Interviewer: How does a small helical binder grip a surface where methionine and aromatic rings lie among charged side chains? It has to cover greasy groups without leaving charges stranded. The target is a putative beta-lactamase-inhibitor-like PepSY-like domain-containing protein from Parapedobacter.

Its sequence is: MLQEFLISQVFPVLGLYFVGVTKYTDMKKLLLGLTVITFISLSAVGQDAQRRGVPAVVLNAFQQQFPKARQVEWEKKKDGNYEVEFDIGLISRDHQAIISPEGKVLRYEEEITSSSLPDAVKTQIKTEFAEYRIGDVKKIEVDGKITYAVELDNRYGDLKVDFDPEGKIVKERMD

The starting 65-residue minibinder is: EEEEEEEEEAEESGLTPEQRQYVRKVYRIFAKQINRFADEGGDLETVAQLRKALLKMIPELEKAL

The predicted pose of the binder on its target:
């Protein structure tokens, strides 16, 4: 709404203003006109950030917990929570969080290498899933509890297994 | 009559492409039933046993082809 108002109201006025200036308008009036246009543009930029629909309390919670995040992308979920994908450092996007409308981080996911899995998880995979190849690996944190979501592939299909840090299988699903 | 100069001898199973697709279809059918058992409240120990049984059955199916 604000951006459409600026476009429909400002651009015609801007054109008229330039015509008036070419008729030897006072330099003070020209400087004043440029200042007003700049001020309006800055206000529209601030409004655009809020039009993504992410509440300030959520943005503040995210900034406080992930101050070095970059390439930040937001999505509002159907349940009213906010999903954010981001990078930390120069590595590609491999971080995701779910944040409540009240600003509580409900879930955090980080893509990791298989070498970063706990030794107990690596041992369990070698023991119970020797016929599979390790694919994508994620570290997931919910309320301070950590699980590892591991994709395991073979020539017939994929298997997704969640492990606790001690290597216990928490969930298993064939795709 | 078969394309013996084809790279089929590099296959781990020795099956034709159609036979491999058939084996994958059988695998997917059983995998869906295992997932349904889990979705209906089946315990993880039994899910793991069913998965292991499926993986034992598939090589036997391949040998029979």
């Amino acid at each position: 709404m604000l951006q459409e108002f600026l476009i429909s109201q400002v651009f015609p006025v801007l054109g008229l203003y330039f015509v008036g200036v070419t008729k030897y308008t006072d330099m003070k009036k020209l400087l004043l006109g440029l200042t007003v246009i700049t001020f309006i543009s800055l206000s529209a930029v601030g409004q655009d950030a809020q039009r993504r629909g992410v509440p300030a309390v959520v943005l503040n919670a995210f900034q406080q917990q992930f101050p070095k995040a970059r390439q930040v992308e937001w999505e509002k979920k159907k349940d009213g929570n906010y999903e954010v994908e981001f990078d930390i450092g120069l590595i590609s996007r491999d971080h995701q969080a779910i944040i409540s409308p009240e600003g509580k981080v409900l879930r955090y996911e980080e893509e990791i290498t298989s070498s970063s899995l706990p030794d107990a998880v690596k041992t369990q995979i070698k023991t119970e899933f020797a016929e599979y190849r390790i694919g994508d690996v994620k570290k997931i944190e919910v309320d301070g509890k950590i699980t590892y979501a591991v994709e395991l592939d073979n020539r017939y299909g994929d298997l997704k297994v969640d492990f606790d840090p001690e290597g216990k299988i928490v969930k298993e699903r064939m795709d | 009559e078969e394309e013996e100069e084809e790279e089929e001898e590099a296959e781990e199973s020795g099956l034709t492409p159609e036979q491999r697709q058939y084996v994958r279809k059988v695998y997917r059918i059983f995998a869906k039933q295992i997932n349904r058992f889990a979705d209906e409240g089946g315990d993880l120990e039994t899910v793991a046993q069913l998965r292991k049984a499926l993986l034992k059955m598939i090589p036997e199916l391949e040998k029979a082809l």

Designer: Every structure and binding outcome here is predicted, and none is measured. The binder starts with its second and third helices against the target's Tyr156, Glu172, Met174 and their neighbours. Residues numbered above 100 are always the target's. Each variant is made from, and compared with, the best design so far, the incumbent.

Interviewer: Are arginine in place of Asp39, glycine in place of Arg51 and isoleucine in place of Leu55 likely to strengthen binding?

Designer: No, together they probably weaken it greatly. In the incumbent, Asp39 pairs with the target's Arg173, Arg51 pairs with Glu172, and Leu55 rests against Glu131 and Tyr132. The variant cannot be placed reliably. Removing both salt bridges is a plausible cause, but no single change can be blamed.

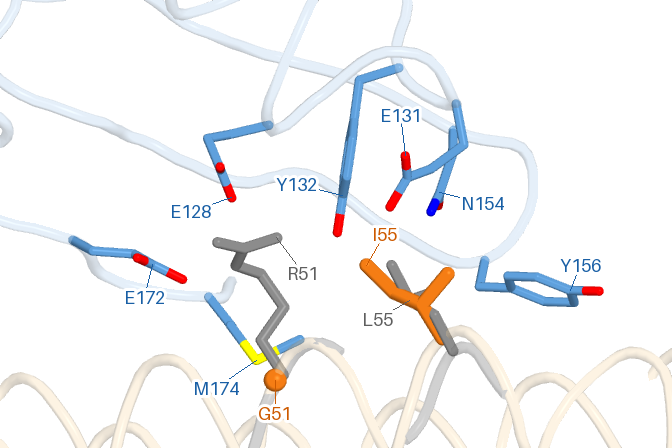
Glycine in place of Arg51 and isoleucine in place of Leu55, overlaid on the incumbent's pose, with old side chains gray, new ones orange, and target residues including Tyr132 and Glu172 blue. The close-ups each come from a single predicted structure, whose polar contacts are dashed; only those that persist from model to model count as bonds in the text.

Interviewer: Does glutamine in place of Glu12 improve recognition of the target?

Designer: No, predicted recognition is about the same, so the incumbent stays. Glu12, in the first helix, touches the target's Arg155, while glutamine makes no lasting contact. That touch appears dispensable.

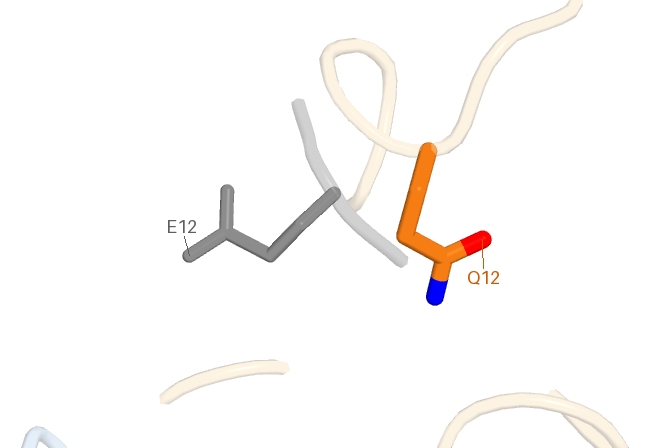
Glutamine in place of Glu12, with the old binder overlaid on the new pose and no target residue close enough to draw.

Interviewer: Does arginine in place of Val47 damage binding?

Designer: It does; predicted binding suffers badly. Val47, in the third helix, lies against the target's Glu172, and with arginine no dependable pose emerges. An acid nearby might seem inviting, but Glu172 already pairs with Arg51, and another long cation may crowd that pair.

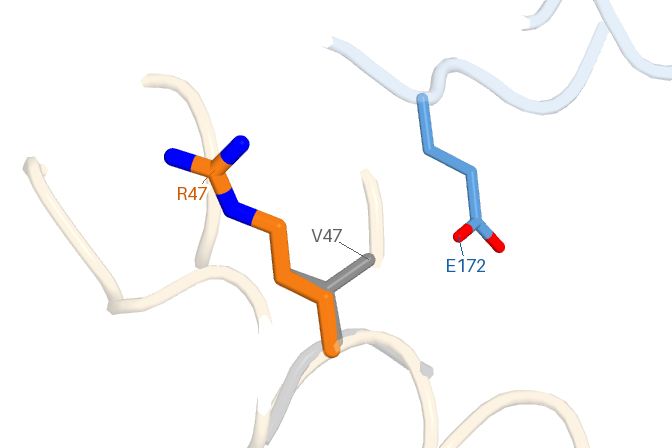
Arginine in place of Val47, overlaid on the incumbent's pose beside target Glu172.

Interviewer: Are glutamine in place of Glu12, asparagine in place of Val47 and lysine in place of Arg51 likely to tighten binding?

Designer: No, they probably loosen it severely, leaving the pose uncertain. The glutamine is harmless alone, so suspicion falls on the two residues facing target Glu172. Asparagine makes a greasy contact polar, and lysine keeps arginine's charge but lacks its flat, hydrogen-bonding guanidinium group.

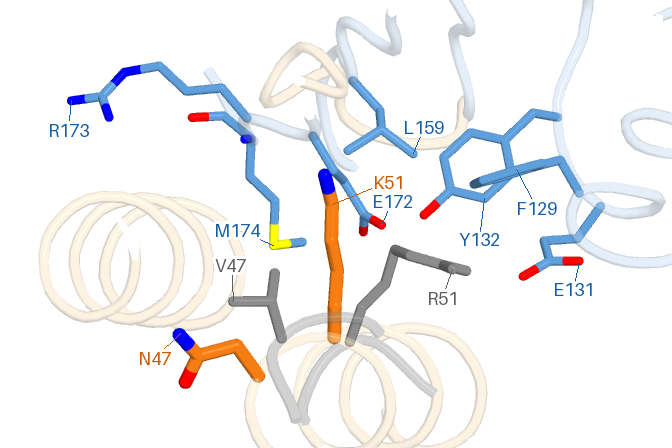
Lysine in place of Arg51 and asparagine in place of Val47, overlaid on the incumbent's pose near target Phe129, Leu159 and Glu172.

Interviewer: Does glutamate in place of Ala31 confer better recognition?

Designer: No, modelled recognition is far worse, with no trustworthy placement. Ala31, in the second helix, sits against the target's Met174. Glutamate presumably forces bulk and charge into a snug, nonpolar spot.

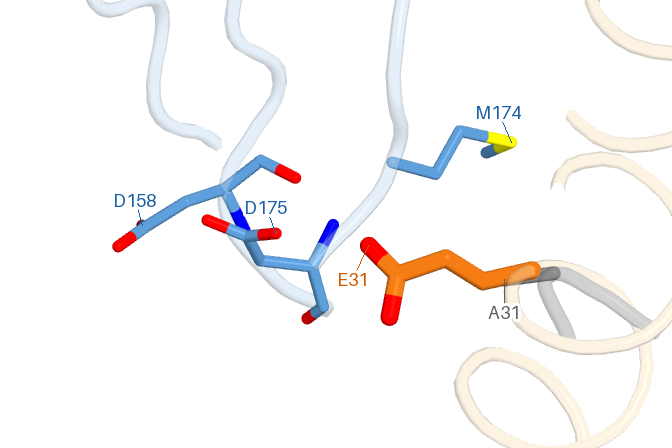
Glutamate in place of Ala31, overlaid on the incumbent's pose near target Asp158, Met174 and Asp175.

Interviewer: Does glutamine in place of Pro59 harm binding?

Designer: It doesn't; predicted binding improves, and this becomes the incumbent. Proline has no lasting target contact, whereas glutamine grazes Glu131 and Tyr156. The binder's Leu55 also trades Tyr132 for Tyr156. Since proline lacks a backbone hydrogen-bond donor, the gain may come from a more regular third helix.

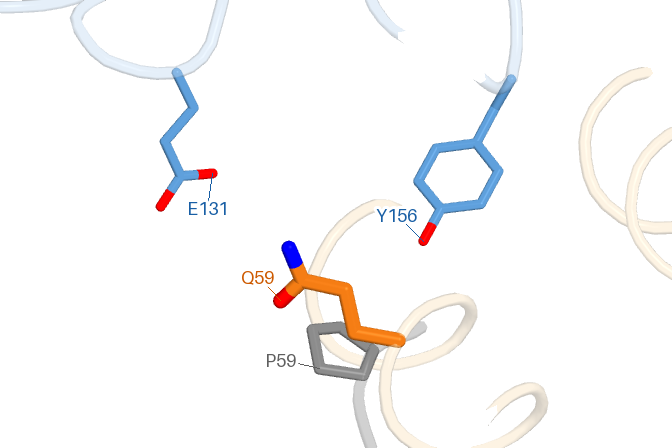
Glutamine in place of Pro59, near target Glu131 and Tyr156.

Interviewer: Is phenylalanine in place of Arg51 likely to strengthen binding?

Designer: No, it probably weakens it greatly, and the binder finds no clear seat. Arginine both lies against the target's Phe129 and Leu159 and forms a salt bridge with Glu172. A ring could supply greasy contact but cannot answer that charge, which may explain the loss.

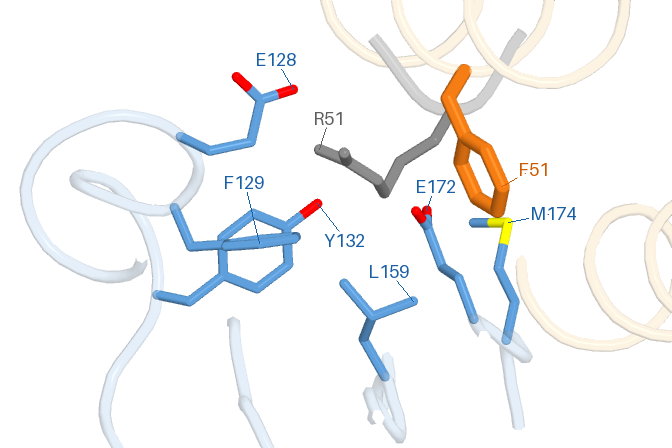
Phenylalanine in place of Arg51, overlaid on the incumbent's pose near target Phe129, Leu159 and Glu172.

Interviewer: Does methionine in place of Arg20 improve recognition?

Designer: Yes, predicted recognition improves, and the change is kept. Arg20, in the second helix, holds nothing on the target, while methionine settles against Arg155 and Tyr156. A flexible, neutral chain can probably cover them without the repulsion between two arginines.

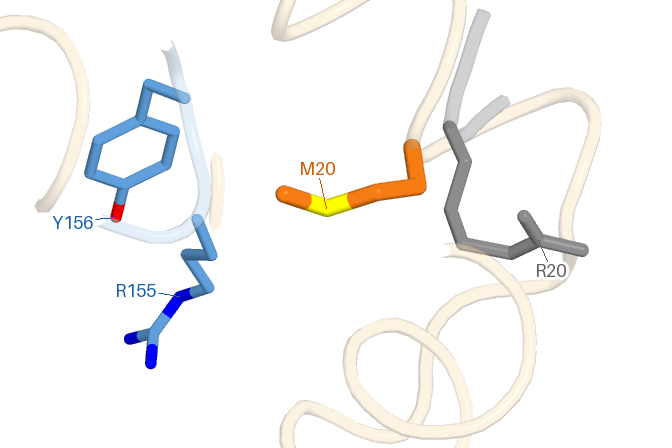
Methionine in place of Arg20, beside target Arg155 and Tyr156.

Interviewer: Do leucine in place of Met20, alanine in place of Asn35 and tryptophan in place of Arg51 damage binding?

Designer: They do; computed binding suffers heavily, with no credible pose. Alanine cannot make Asn35's hydrogen bond to the target's Met174 backbone, tryptophan cannot form a salt bridge with Glu172, and leucine reshapes the side chain facing Arg155 and Tyr156. Losing Arg51 could suffice, but the effects aren't separated.

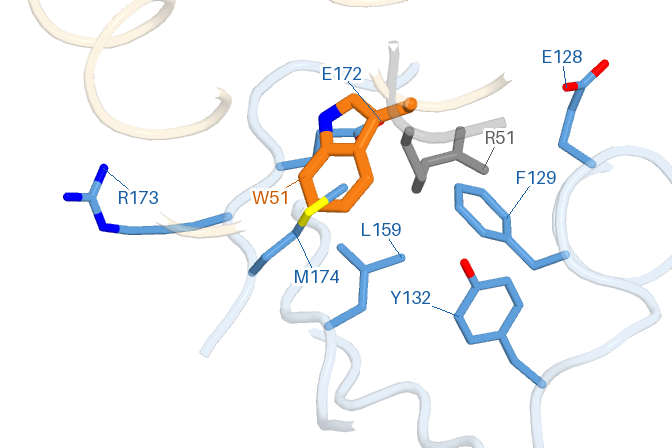
Tryptophan in place of Arg51, overlaid on the incumbent's pose near target Phe129, Glu172 and Met174.

Interviewer: Is alanine in place of Ile34 likely to give a firmer hold?

Designer: No, probably a much weaker one. Alanine still touches the target's Met174, but the pose shifts and the binder's Tyr27 now meets Gly157. Isoleucine's bulk seems to keep the second helix seated.

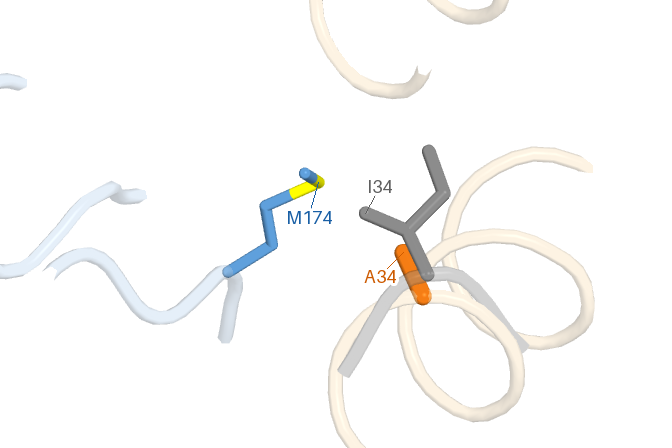
Alanine in place of Ile34, beside target Met174.

Interviewer: Does serine in place of Asn35 confer improved recognition?

Designer: No, predicted recognition worsens sharply. Serine keeps the hydrogen bond to the target's Met174 backbone but loses asparagine's packing against Arg173 and Met174. In this incumbent, the bond alone is apparently not enough.

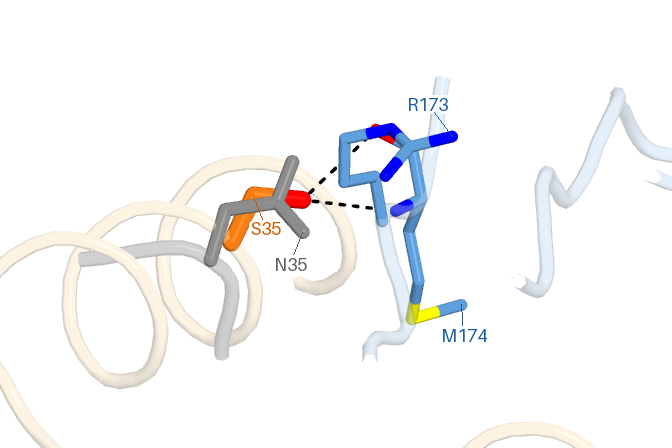
Serine in place of Asn35, beside target Arg173 and Met174.

Interviewer: Do histidine in place of Tyr27, arginine in place of Lys52 and serine in place of Ile58 hurt binding?

Designer: They don't; modelled binding improves, and all three enter the incumbent. Positions 27 and 58 still touch the target's Tyr156, now with smaller side chains, and position 52 still pairs with Glu128. These unchanged partners don't explain the gain, and no one change can take the credit.

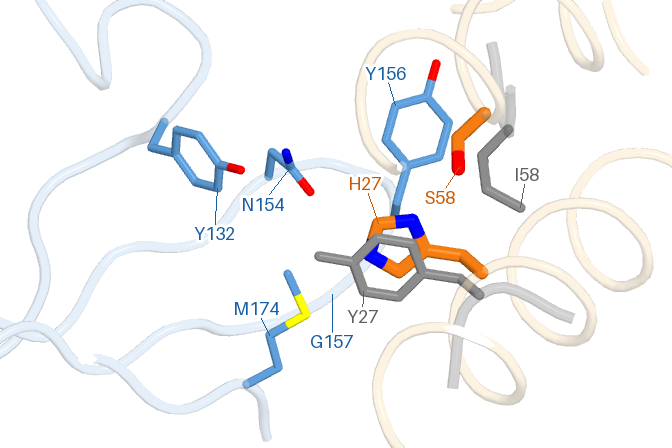
Histidine in place of Tyr27 and serine in place of Ile58, near target Tyr132, Tyr156 and Met174.

Interviewer: Is asparagine in place of Glu9 likely to strengthen binding?

Designer: No, it is probably neutral, and it isn't kept. Neither side chain at this first-helix position stays in touch with the target.

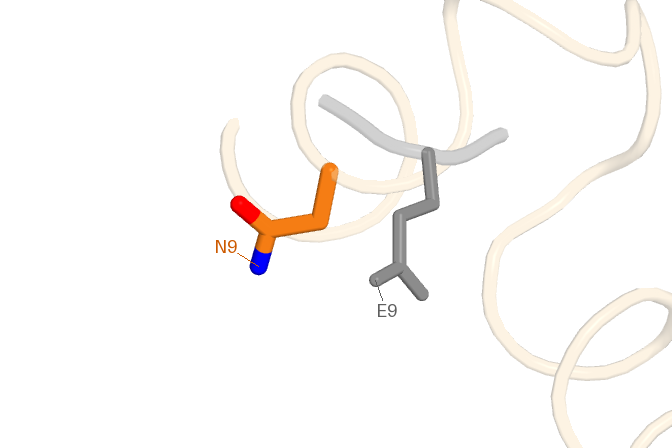
Asparagine in place of Glu9, with the old binder overlaid on the new pose and no target residue close enough to draw.

Interviewer: On the present incumbent, does serine in place of Asn35 improve recognition?

Designer: No, predicted recognition is essentially unaffected, and asparagine stays. Serine again keeps the backbone bond and loses the packing. The binder's Ala48 backbone gains a hydrogen bond to Glu172, while Asp39 loses Arg173 and Leu55 loses Tyr132. That new bond may compensate. A change's cost can evidently depend on the surrounding sequence.

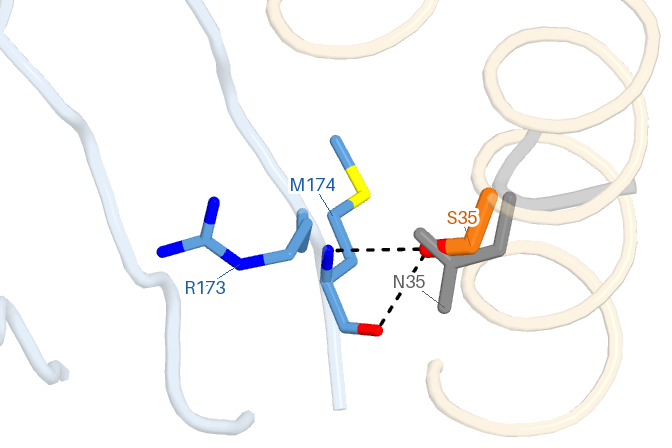
Serine in place of Asn35, with target Arg173 and Met174.

Interviewer: Does arginine in place of Ala31 damage binding?

Designer: It does; binding is expected to suffer. Arginine keeps contact with the target's Met174 and reaches Asp175, hydrogen-bonding to its backbone, but the binder's Glu62 stops resting against Tyr156. The added contacts may not repay the cost of accommodating a long side chain.

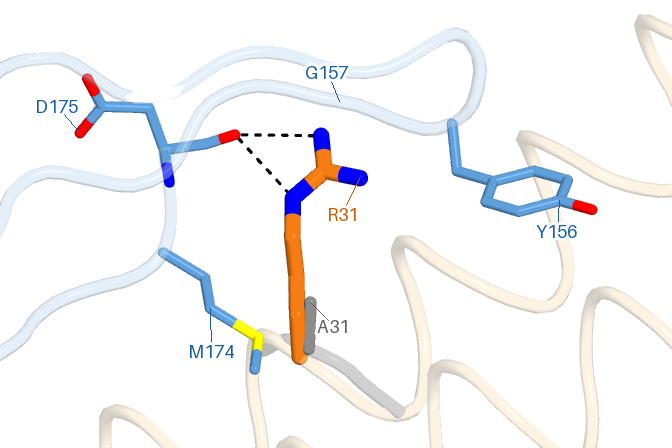
Arginine in place of Ala31, near target Tyr156, Met174 and Asp175.

Interviewer: Is alanine in place of Leu54 likely to tighten binding?

Designer: No, it probably makes little difference, so leucine stays. Position 54 and its third-helix neighbour Arg51 both lose touch with the target's Met174, suggesting that those particular contacts are secondary.

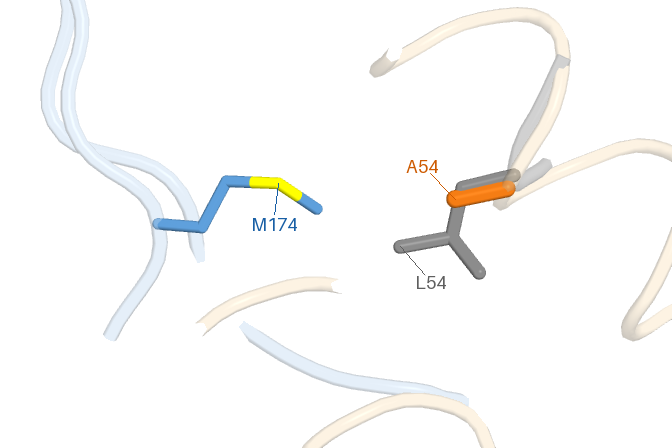
Alanine in place of Leu54, near target Met174.

Interviewer: Does leucine in place of Ala31 confer better recognition?

Designer: No, computed recognition is far worse. Leucine reaches the target's Leu159 as well as Met174, but the binder's Ile34, Arg51 and Leu54 all lose Met174. With acidic, basic and greasy replacements all faring worse, size looks like the shared problem.

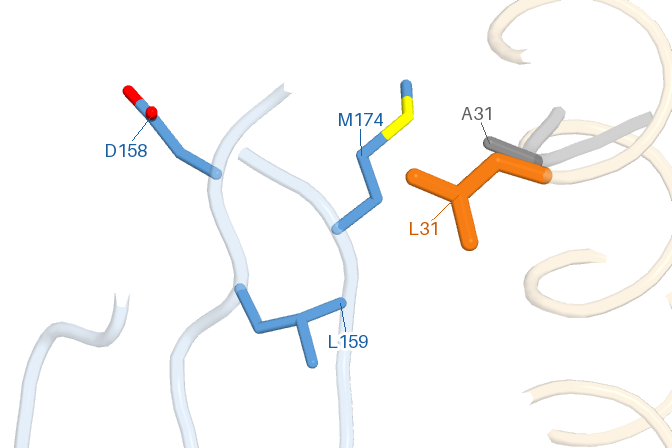
Leucine in place of Ala31, near target Asp158, Leu159 and Met174.

Interviewer: Does histidine in place of Arg24 harm binding?

Designer: It doesn't; predicted binding is stable, and the incumbent stays. From the second helix, both residues hydrogen-bond to the target's Arg155 backbone and lean on Tyr156, so histidine seems able to do the same job. The binder's Met20 loses Arg155 at no evident cost.

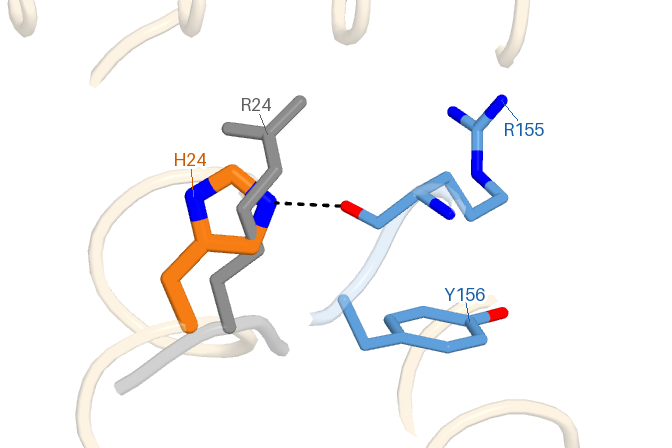
Histidine in place of Arg24, beside target Arg155 and Tyr156.

Interviewer: Which design comes out best overall?

Designer: The one carrying Met20, His27, Arg52, Ser58 and Gln59. It is predicted to bind far better than the start, with a confidently modelled interface.

Its sequence is: EEEEEEEEEAEESGLTPEQMQYVRKVHRIFAKQINRFADEGGDLETVAQLRRALLKMSQELEKAL

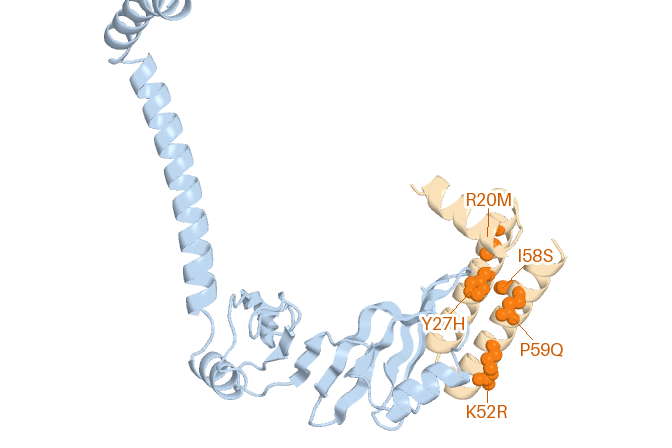
The whole final complex, with the target pale blue, the binder pale orange and side chains that differ from the start as orange spheres.

Interviewer: What does this target want from a binder?

Designer: The predictions favor a close fit around the target's Met174, with a tiny alanine at binder position 31, a bulkier isoleucine at 34, and a hydrogen bond to the target backbone from 35, where asparagine is more dependable than serine. They favor arginine at 51, lying across Phe129 and Leu159 and pairing with Glu172 and Glu128, with a compact valine at 47 and a cation at 52 alongside.

Around the target's Arg155 and Tyr156, they favor methionine over arginine at 20, glutamine over proline at 59, and a hydrogen-bond donor at 24. The binder's His27, Ser58 and Glu62 help enclose that tyrosine, though their individual worth is untested. The predictions argue against enlarging position 31, shrinking 34, putting arginine at 47, or replacing Arg51.